The target is a bacterial tetratricopeptide repeat protein, possibly a single domain of it.

Target sequence: MKIWIMIALVFGFSLTSHAYTNTQPVPRDQAMTYIIKYSGSTTNAGKEKVLNQFDTLIRQHPDDIALRQLYSDLLIVDTRYDKAITQLNIINQDTQVPSLKLMECMLTERIKLPHNICYRDVISLFEKNNLKDFNYLLALHLGESPDFELHKKNWLETHTLSDEQKKVIALNPRALVNTYYP

Starting minibinder sequence: SLAELIIALQIAARYLAGRDPELARRIEEALQEFARTGDEESFLEKIREIADDNDPLDFIKEEIDEL

A model of the two together, with the target as the first chain:
């Protein structure tokens, strides 16, 4: 039961973090080929070869943010969190999408780097955009904001949290990152 | 998108490997078969079957329907 709830939230979080990217057809088709090849690889060497090919594609299309986001996602699948942070940092300089910045902050914590400023900055980014969705509530929780309990209470008066969402915000915030990024 | 679905399924399989290894294997086998054959329809049907057998994965069915 708990394991399924975490899988549902990780899946939903990843999907909502991709809402605002543009992709050109030809590099997107090539990126799809690499994602499929990665799925079919049975060895770490085969997976690394595909990741290196994808890196070359990124260098060929350095301004394609949607393509770069797919590469970041595949790096996360391969648990290359340091490289994924590098890609997300590039994305977030240009896009200022709060959910993508939150992902960068969570990965930064996952590899045990200083993250307090990152969470404070992403909370401000959500507020500047007047974006007060579940990802904002998650950011308040992870950042240990004093506003978390008040915002959770106000949210529940006007919105419904799924059983999965309720369990995530009830967990110790320092345990969440390892659940999202094992 | 299909790319995002494949990525999400790989994450799920990794998470499940220590907790429900048979389900993780079913997901991984579906992904590997799709990589071998390129048969998107068979892949999506297999993933839907896996999701039907495991109610907490119902959100995957919504993603498939958007494809």
């Amino acid at each position: 039961m708990k394991i399924w709830i975490m899988i549902a939230l990780v899946f939903g979080f990843s999907l909502t973090s991709h809402a605002y990217t543009n992709t050109q057809p030809v590099p997107r088709d090539q990126a799809m080929t690499y994602i499929i090849k990665y799925s079919g690889s049975t060895t770490n060497a085969g997976k690394e070869k595909v990741l290196n090919q994808f890196d070359t594609l990124i260098r060929q299309h350095p301004d394609d943010i949607a393509l770069r986001q797919l590469y970041s996602d595949l790096l996360i699948v391969d648990t290359r969190y340091d490289k994924a942070i590098t890609q997300l940092n590039i994305i977030n300089q240009d896009t200022q999408v709060p959910s993508l910045k939150l992902m960068e902050c969570m990965l930064t914590e996952r590899i045990k780097l200083p993250h307090n400023i990152c969470y404070r900055d992403v909370i401000s980014l959500f507020e500047k955009n007047n974006l007060k969705d579940f990802n904002y509530l998650l950011a308040l929780h992870l950042g240990e904001s004093p506003d978390f309990e008040l915002h959770k209470k106000n949210w529940l008066e006007t919105h419904t949290l799924s059983d999965e969402q309720k369990k995530v915000i009830a967990l110790n915030p320092r345990a969440l990152v390892n659940t999202y990024y094992p | 998108s299909l790319a995002e679905l494949i990525i999400a399924l790989q994450i799920a399989a990794r998470y499940l490997a220590g907790r429900d290894p048979e389900l993780a294997r079913r997901i991984e086998e579906a992904l590997q078969e799709f990589a071998r054959t390129g048969d998107e329809e068979s892949f999506l049907e297999k993933i839907r079957e896996i999701a039907d057998d495991n109610d907490p994965l119902d959100f995957i069915k919504e993603e498939i329907d958007e494809l």

All structures and binding effects described here are predicted by computation, and none has been measured experimentally.

## Variant 1: E4W + P56V

E4W + P56V leaves predicted binding essentially unchanged, so the starting design remains the baseline. In binder helix 1, Trp4 gives up the hydrogen bond from Glu4 to target His18 but adds packing against target Ser14, Leu70 and Asp73. Loop residue 56 moves from target Trp4 to Lys2 and Ile3, and binder Gln10 loses its hydrogen bond to target Ser39. The added packing may merely offset the lost bonds.

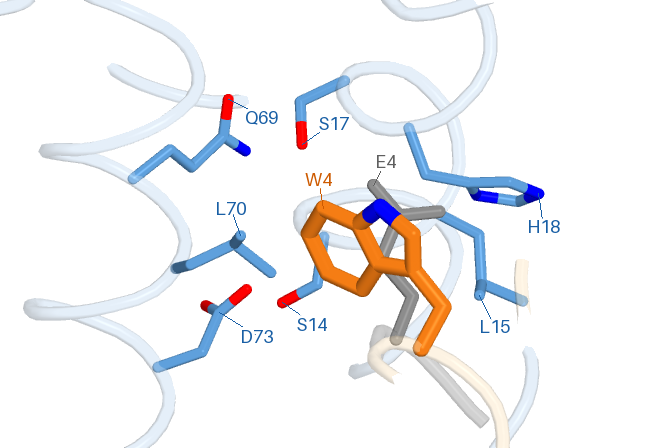
E4W near target Leu15, His18, Leu70 and Asp73, with the old side chain in gray, the new one in orange and target residues in blue. Here and below, any dashes link polar atoms that lie close in one sampled model; the text goes by what most predictions agree on, which may be fewer bonds.

## Variant 2: L23D

The predicted effect of L23D is neutral, and it is not retained. Leu23, in binder helix 2, rests against target Trp4, whereas the short, charged aspartate has no stable partner. This hydrophobic contact appears dispensable.

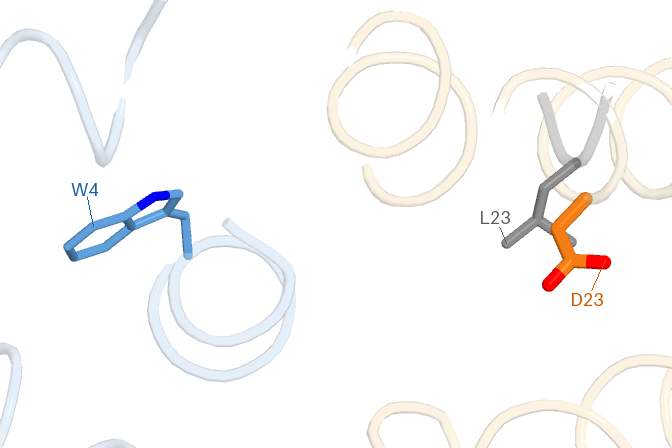
L23D with target Trp4.

## Variant 3: R14Y + L23V

R14Y + L23V underperforms the baseline in silico. No reliable binding mode emerges, so the new contacts are unknown. In the baseline, binder Arg14 donates a hydrogen bond to the backbone of target Val77 and lies against Thr79. Since position 23 tolerated aspartate, replacing this flexible donor with a rigid ring is the likelier cause.

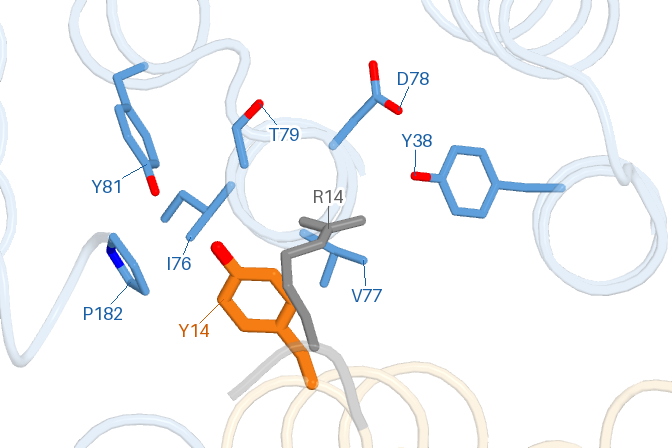
R14Y near target Tyr38, Val77 and Thr79.

## Variant 4: I11R + L31E

I11R + L31E is predicted to bind much more tightly and becomes the baseline. Binder Ile11 touched only target Val77. Arg11 keeps that contact, reaches target Phe11 and Tyr181, and hydrogen-bonds to the Tyr180 backbone. In binder helix 2, Glu31 settles against target Ser39, which Leu31 only grazed, and Gln32 meets target Gly40, although binder Gln10 loses its bond to Ser39.

Arginine plausibly suits this site because its long stem covers nonpolar surface while its tip reaches a backbone carbonyl. The two mutations' contributions cannot be separated, however.

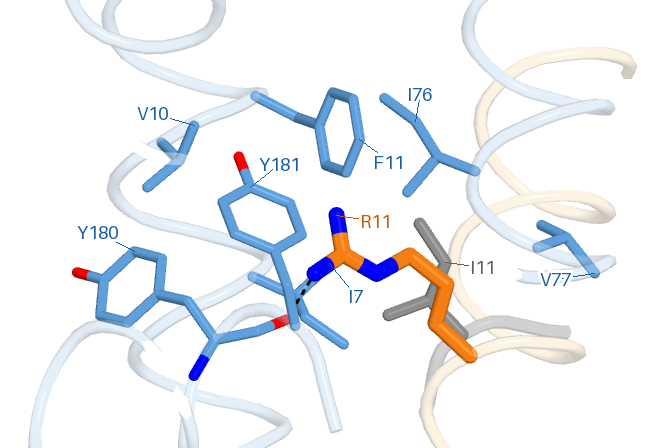
I11R among target Phe11, Val77, Tyr180 and Tyr181.

## Variant 5: A12W + F34V

A12W + F34V is predicted to destabilize the complex severely, and the binder cannot be placed with confidence. In the baseline, binder Ala12 just brushes target Ile7, and binder Phe34 lies on target Ile36. Tryptophan may be too bulky for the first site, or valine too small for the second.

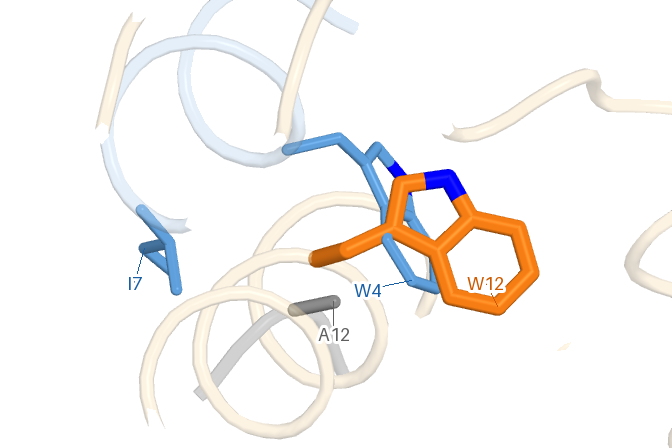
A12W, superimposed on the baseline pose, with target Trp4 and Ile7.

## Variant 6: I27V

I27V alone has a strongly negative predicted effect. Neither side chain at this helix 2 position makes lasting contact with the target, yet the binder shifts. Its Arg14 gains a hydrogen bond to target Thr79, and its Phe59 leaves target Ala8. These changes do not explain so large a loss; the missing methyl group may disturb the binder's internal packing.

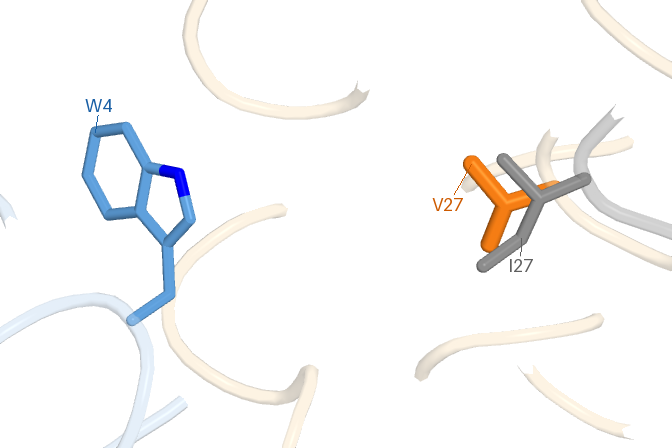
I27V with target Trp4.

## Variant 7: Q10Y + I27V

Q10Y + I27V is far inferior by the score and yields no dependable pose. Binder Gln10 ordinarily fits against target Tyr38, Ser39 and Val77. Because I27V is heavily penalized alone, this variant says little about tyrosine at position 10.

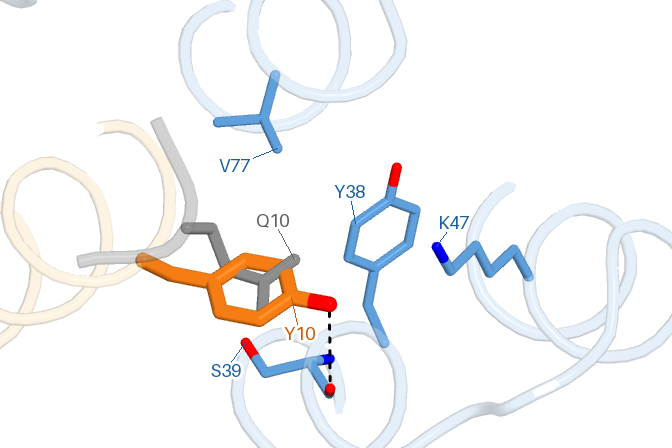
Q10Y near target Tyr38, Ser39, Lys47 and Val77.

## Variant 8: R14K + A35K

R14K + A35K is predicted to bind much more weakly. Binder Lys14 preserves the hydrogen bond to the target Val77 backbone but loses the packing on Thr79. Binder Lys35 touches target Ile36, as alanine did, while binder Gln32 leaves target Gly40. Lysine may be a poor substitute for arginine's broad, flat tip, or a charge may be unwelcome beside Ile36.

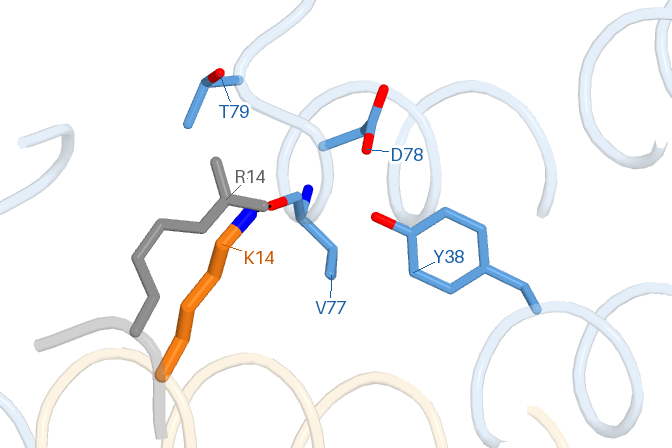
R14K near target Tyr38, Val77, Asp78 and Thr79.

## Variant 9: Q10Y + Y15M

The predicted effect of Q10Y + Y15M is negative. Binder Tyr10 retains the packing of Gln10 and adds a hydrogen bond to target Lys47. Nearby in helix 1, Met15 contacts target Met6, Ile7 and Val10, whereas Tyr15 contacted Ile3. Binder Arg11 also gains a hydrogen bond to target Ser14. The richer interface does not account for the decline, so added contacts alone are an unreliable guide.

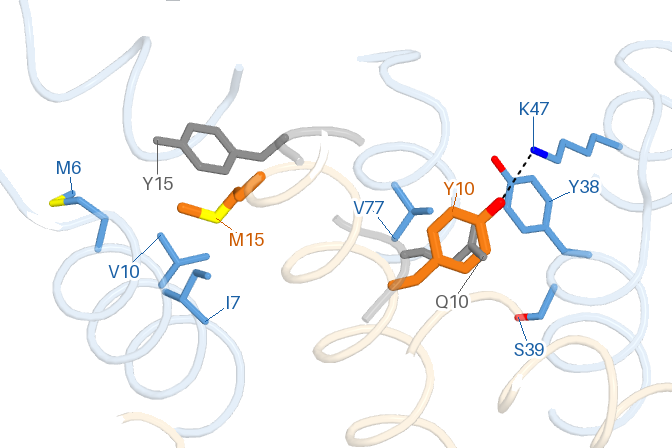
Y15M and Q10Y with target Met6, Ile7, Val10, Tyr38, Ser39, Lys47 and Val77.

## Variant 10: Q10M + L57I

Q10M + L57I performs on a par with the baseline in silico and is not kept. Binder Met10 touches the same target residues as Gln10, suggesting that a flexible chain of similar size suffices. In the binder loop, Ile57 reaches target Trp4 and Ala8 where Leu57 had no persistent contact, with no net predicted benefit.

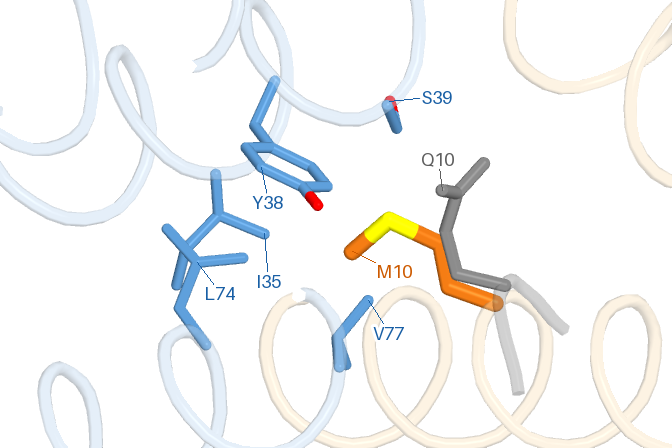
Q10M near target Tyr38, Ser39 and Val77.

## Variant 11: E63M

E63M is predicted to stabilize the complex and is carried forward. In this pose, neither glutamate nor methionine at this helix 4 position holds a contact with the target. Elsewhere, binder Tyr15 gains packing on target Trp4, and binder Gln32 on target Thr42. The effect is presumably indirect, perhaps through removal of a charge or better seating of the helices.

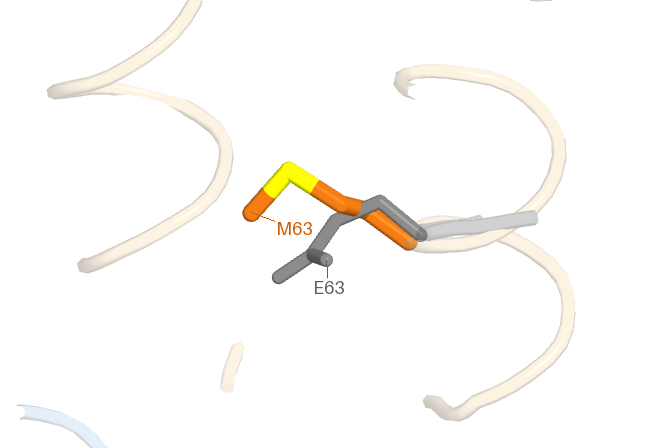
E63M, with no target residue close enough to be drawn.

## Variant 12: R11W + L16I

R11W + L16I underperforms in silico by a wide margin. Binder Trp11 keeps the contacts with target Val77 and Tyr181 and adds Val10 and Phe11, but loses arginine's hydrogen bond to the Tyr180 backbone, which binder Tyr15 now engages. Binder Ile16 sits more firmly on target Trp4 than Leu16 did. The result suggests that aromatic bulk cannot replace arginine's charged tip, although the β-branched Ile16 could also strain helix 1.

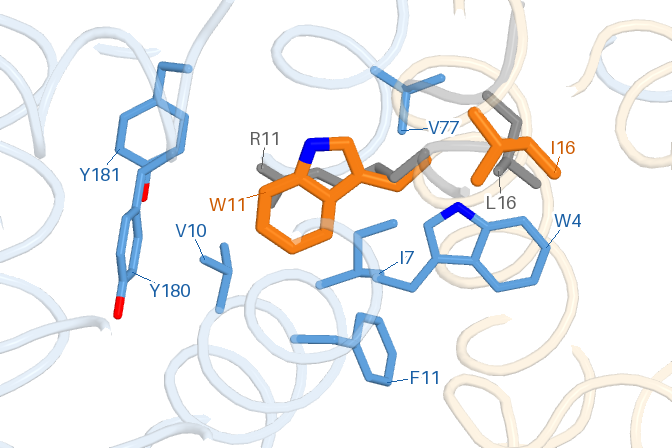
R11W and L16I with target Trp4, Val10, Phe11, Val77, Tyr180 and Tyr181.

## Variant 13: P56V + F59Y

P56V + F59Y is about equal to the baseline by the score and is set aside. The binder shifts, with loop residue 56 trading target Trp4 and Ile5 for Met1, and helix 4 residue 59 trading target Ala8 for Trp4. Binder Tyr15 loses its own contact with that tryptophan. These arrangements around the target's N-terminus appear roughly interchangeable.

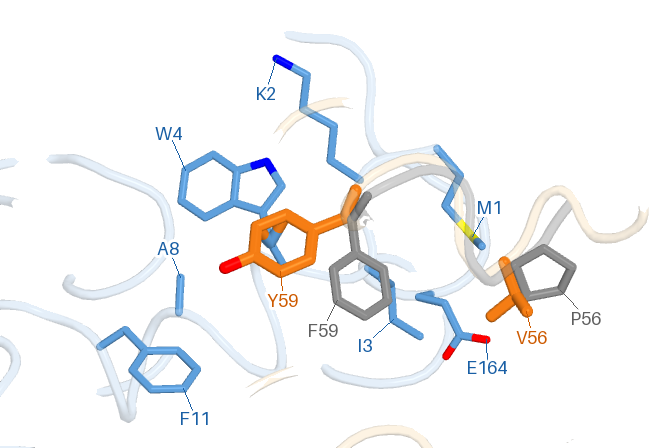
F59Y and P56V near target Met1, Lys2, Trp4 and Ala8.

## Variant 14: P56E + F59Y

P56E + F59Y is predicted to bind more tightly and becomes the baseline. Binder Glu56 lies against target Lys2, in place of proline's contacts with Trp4 and Ile5, while binder Tyr59 has no stable target contact. This variant differs from the preceding one only at position 56, which favors glutamate over valine alongside Tyr59. Attraction to Lys2 may outweigh repulsion from nearby target Glu164, although no salt bridge is modelled.

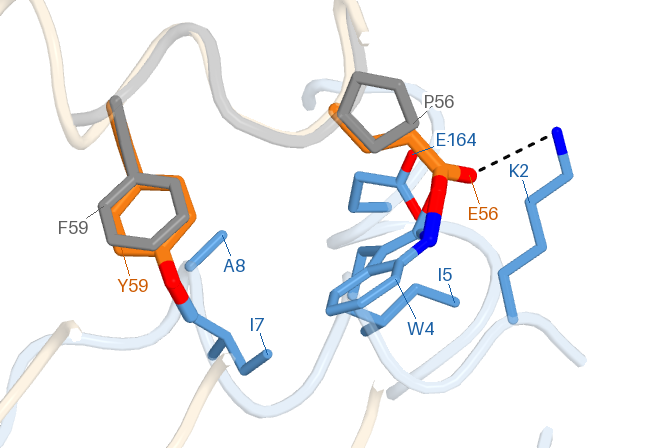
P56E and F59Y near target Lys2, Trp4, Ile5, Ala8 and Glu164.

## Variant 15: R14N + F34W

R14N + F34W is predicted to destabilize the complex markedly. In the current baseline, binder Arg14 hydrogen-bonds to target Tyr38 and the Val77 backbone and packs against Val77, despite the like charge of target Lys47 nearby. The shorter Asn14 retains only the backbone bond. Binder Trp34 still covers target Ile36, but binder Gln10 disengages from target Tyr38 and Ser39. As with Lys14, the backbone bond alone seems insufficient, though Trp34 may share responsibility.

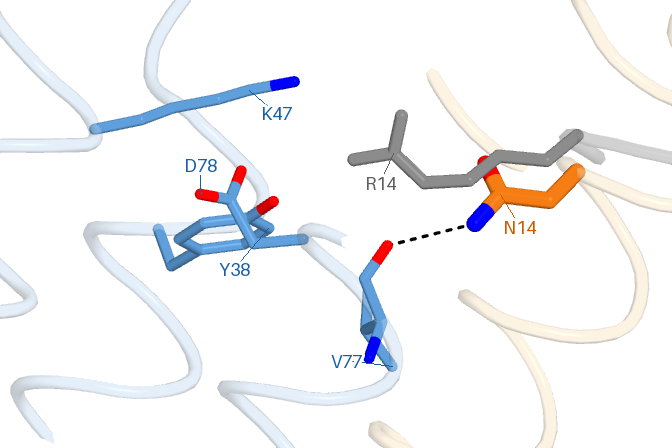
R14N near target Tyr38, Lys47, Val77 and Asp78.

## Variant 16: Y15K + E31P

For Y15K + E31P, the predicted effect is large and negative. Binder Lys15 exchanges tyrosine's packing on target Trp4 for a salt bridge with target Glu164, and Pro31 keeps only marginal contact with target Ser39. The pose shifts, separating binder Gln10 from target Tyr38 and Ser39, and binder Gln32 from target Gly40. Proline lacks a backbone NH and may distort helix 2, a cost the salt bridge might not repay.

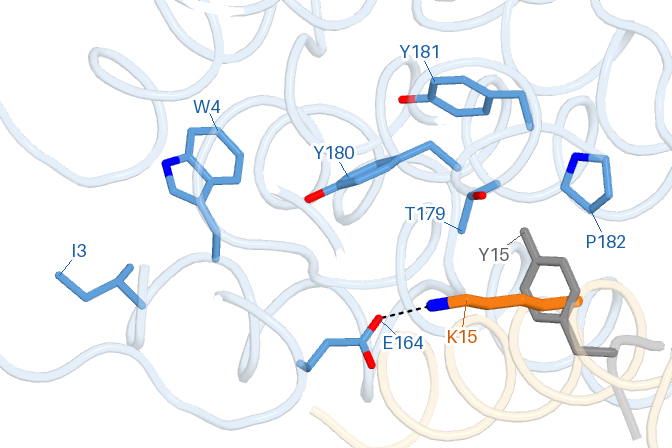
Y15K near target Trp4, Glu164 and Tyr180.

## Variant 17: E56L

E56L is predicted to bind more weakly and is rejected. Binder Leu56 still touches target Lys2 and removes the like-charge pairing with target Glu164, but the binder shifts position. This single mutation supports the inference that an acidic side chain suits the site better than a hydrophobic one.

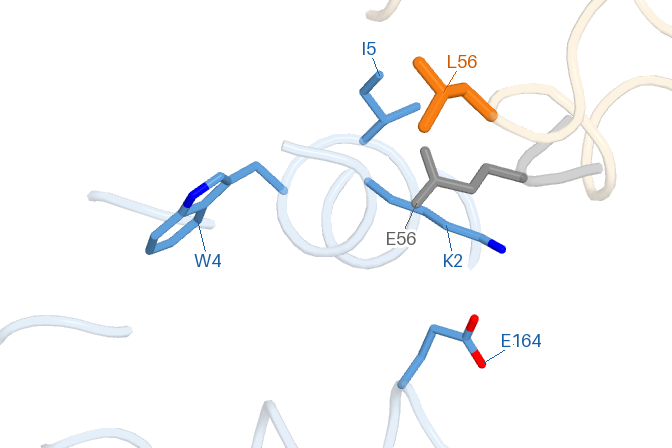
E56L near target Lys2, Trp4, Ile5 and Glu164.

## Resulting design and target preferences

The best design is variant 14, which carries I11R + L31E + P56E + F59Y + E63M. It is predicted to bind much more tightly than the starting design, with a confidently modelled interface.

Final sequence: SLAELIIALQRAARYLAGRDPELARRIEEAEQEFARTGDEESFLEKIREIADDNDELDYIKEMIDEL

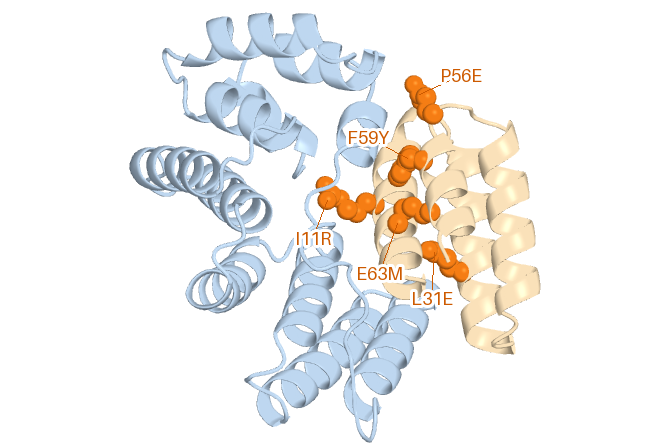
The final complex, with the target in pale blue, the binder in pale orange and side chains that differ from the start as orange spheres.

The predictions favor arginines at binder positions 11 and 14, which pack around target Val77 and hydrogen-bond to the target's Tyr180 and Val77 backbones, respectively, with Arg14 also reaching target Tyr38. Every variant replacing either arginine does worse, although each contains a second mutation. Binder Gln10, for which methionine appears acceptable, lies against target Tyr38, Ser39 and Val77, and binder Glu31 and Gln32 continue along target Ser39, Gly40 and Thr42.

Nonpolar side chains cover target Met32 (binder Leu2 and Ala3), Ile35 (binder Ile6 and Ile7) and Ile36 (binder Phe34 and Ala35), while binder Tyr15 rests on target Trp4. The predictions also favor glutamate at binder position 56, beside target Lys2, and, away from the interface, Ile27 and Met63.

They argue against shortening binder Ile27 or making position 56 leucine and, less certainly, against tryptophan at position 12 or proline within helix 2. Extra hydrophobic contact with the target's N-terminal segment brings no consistent predicted gain.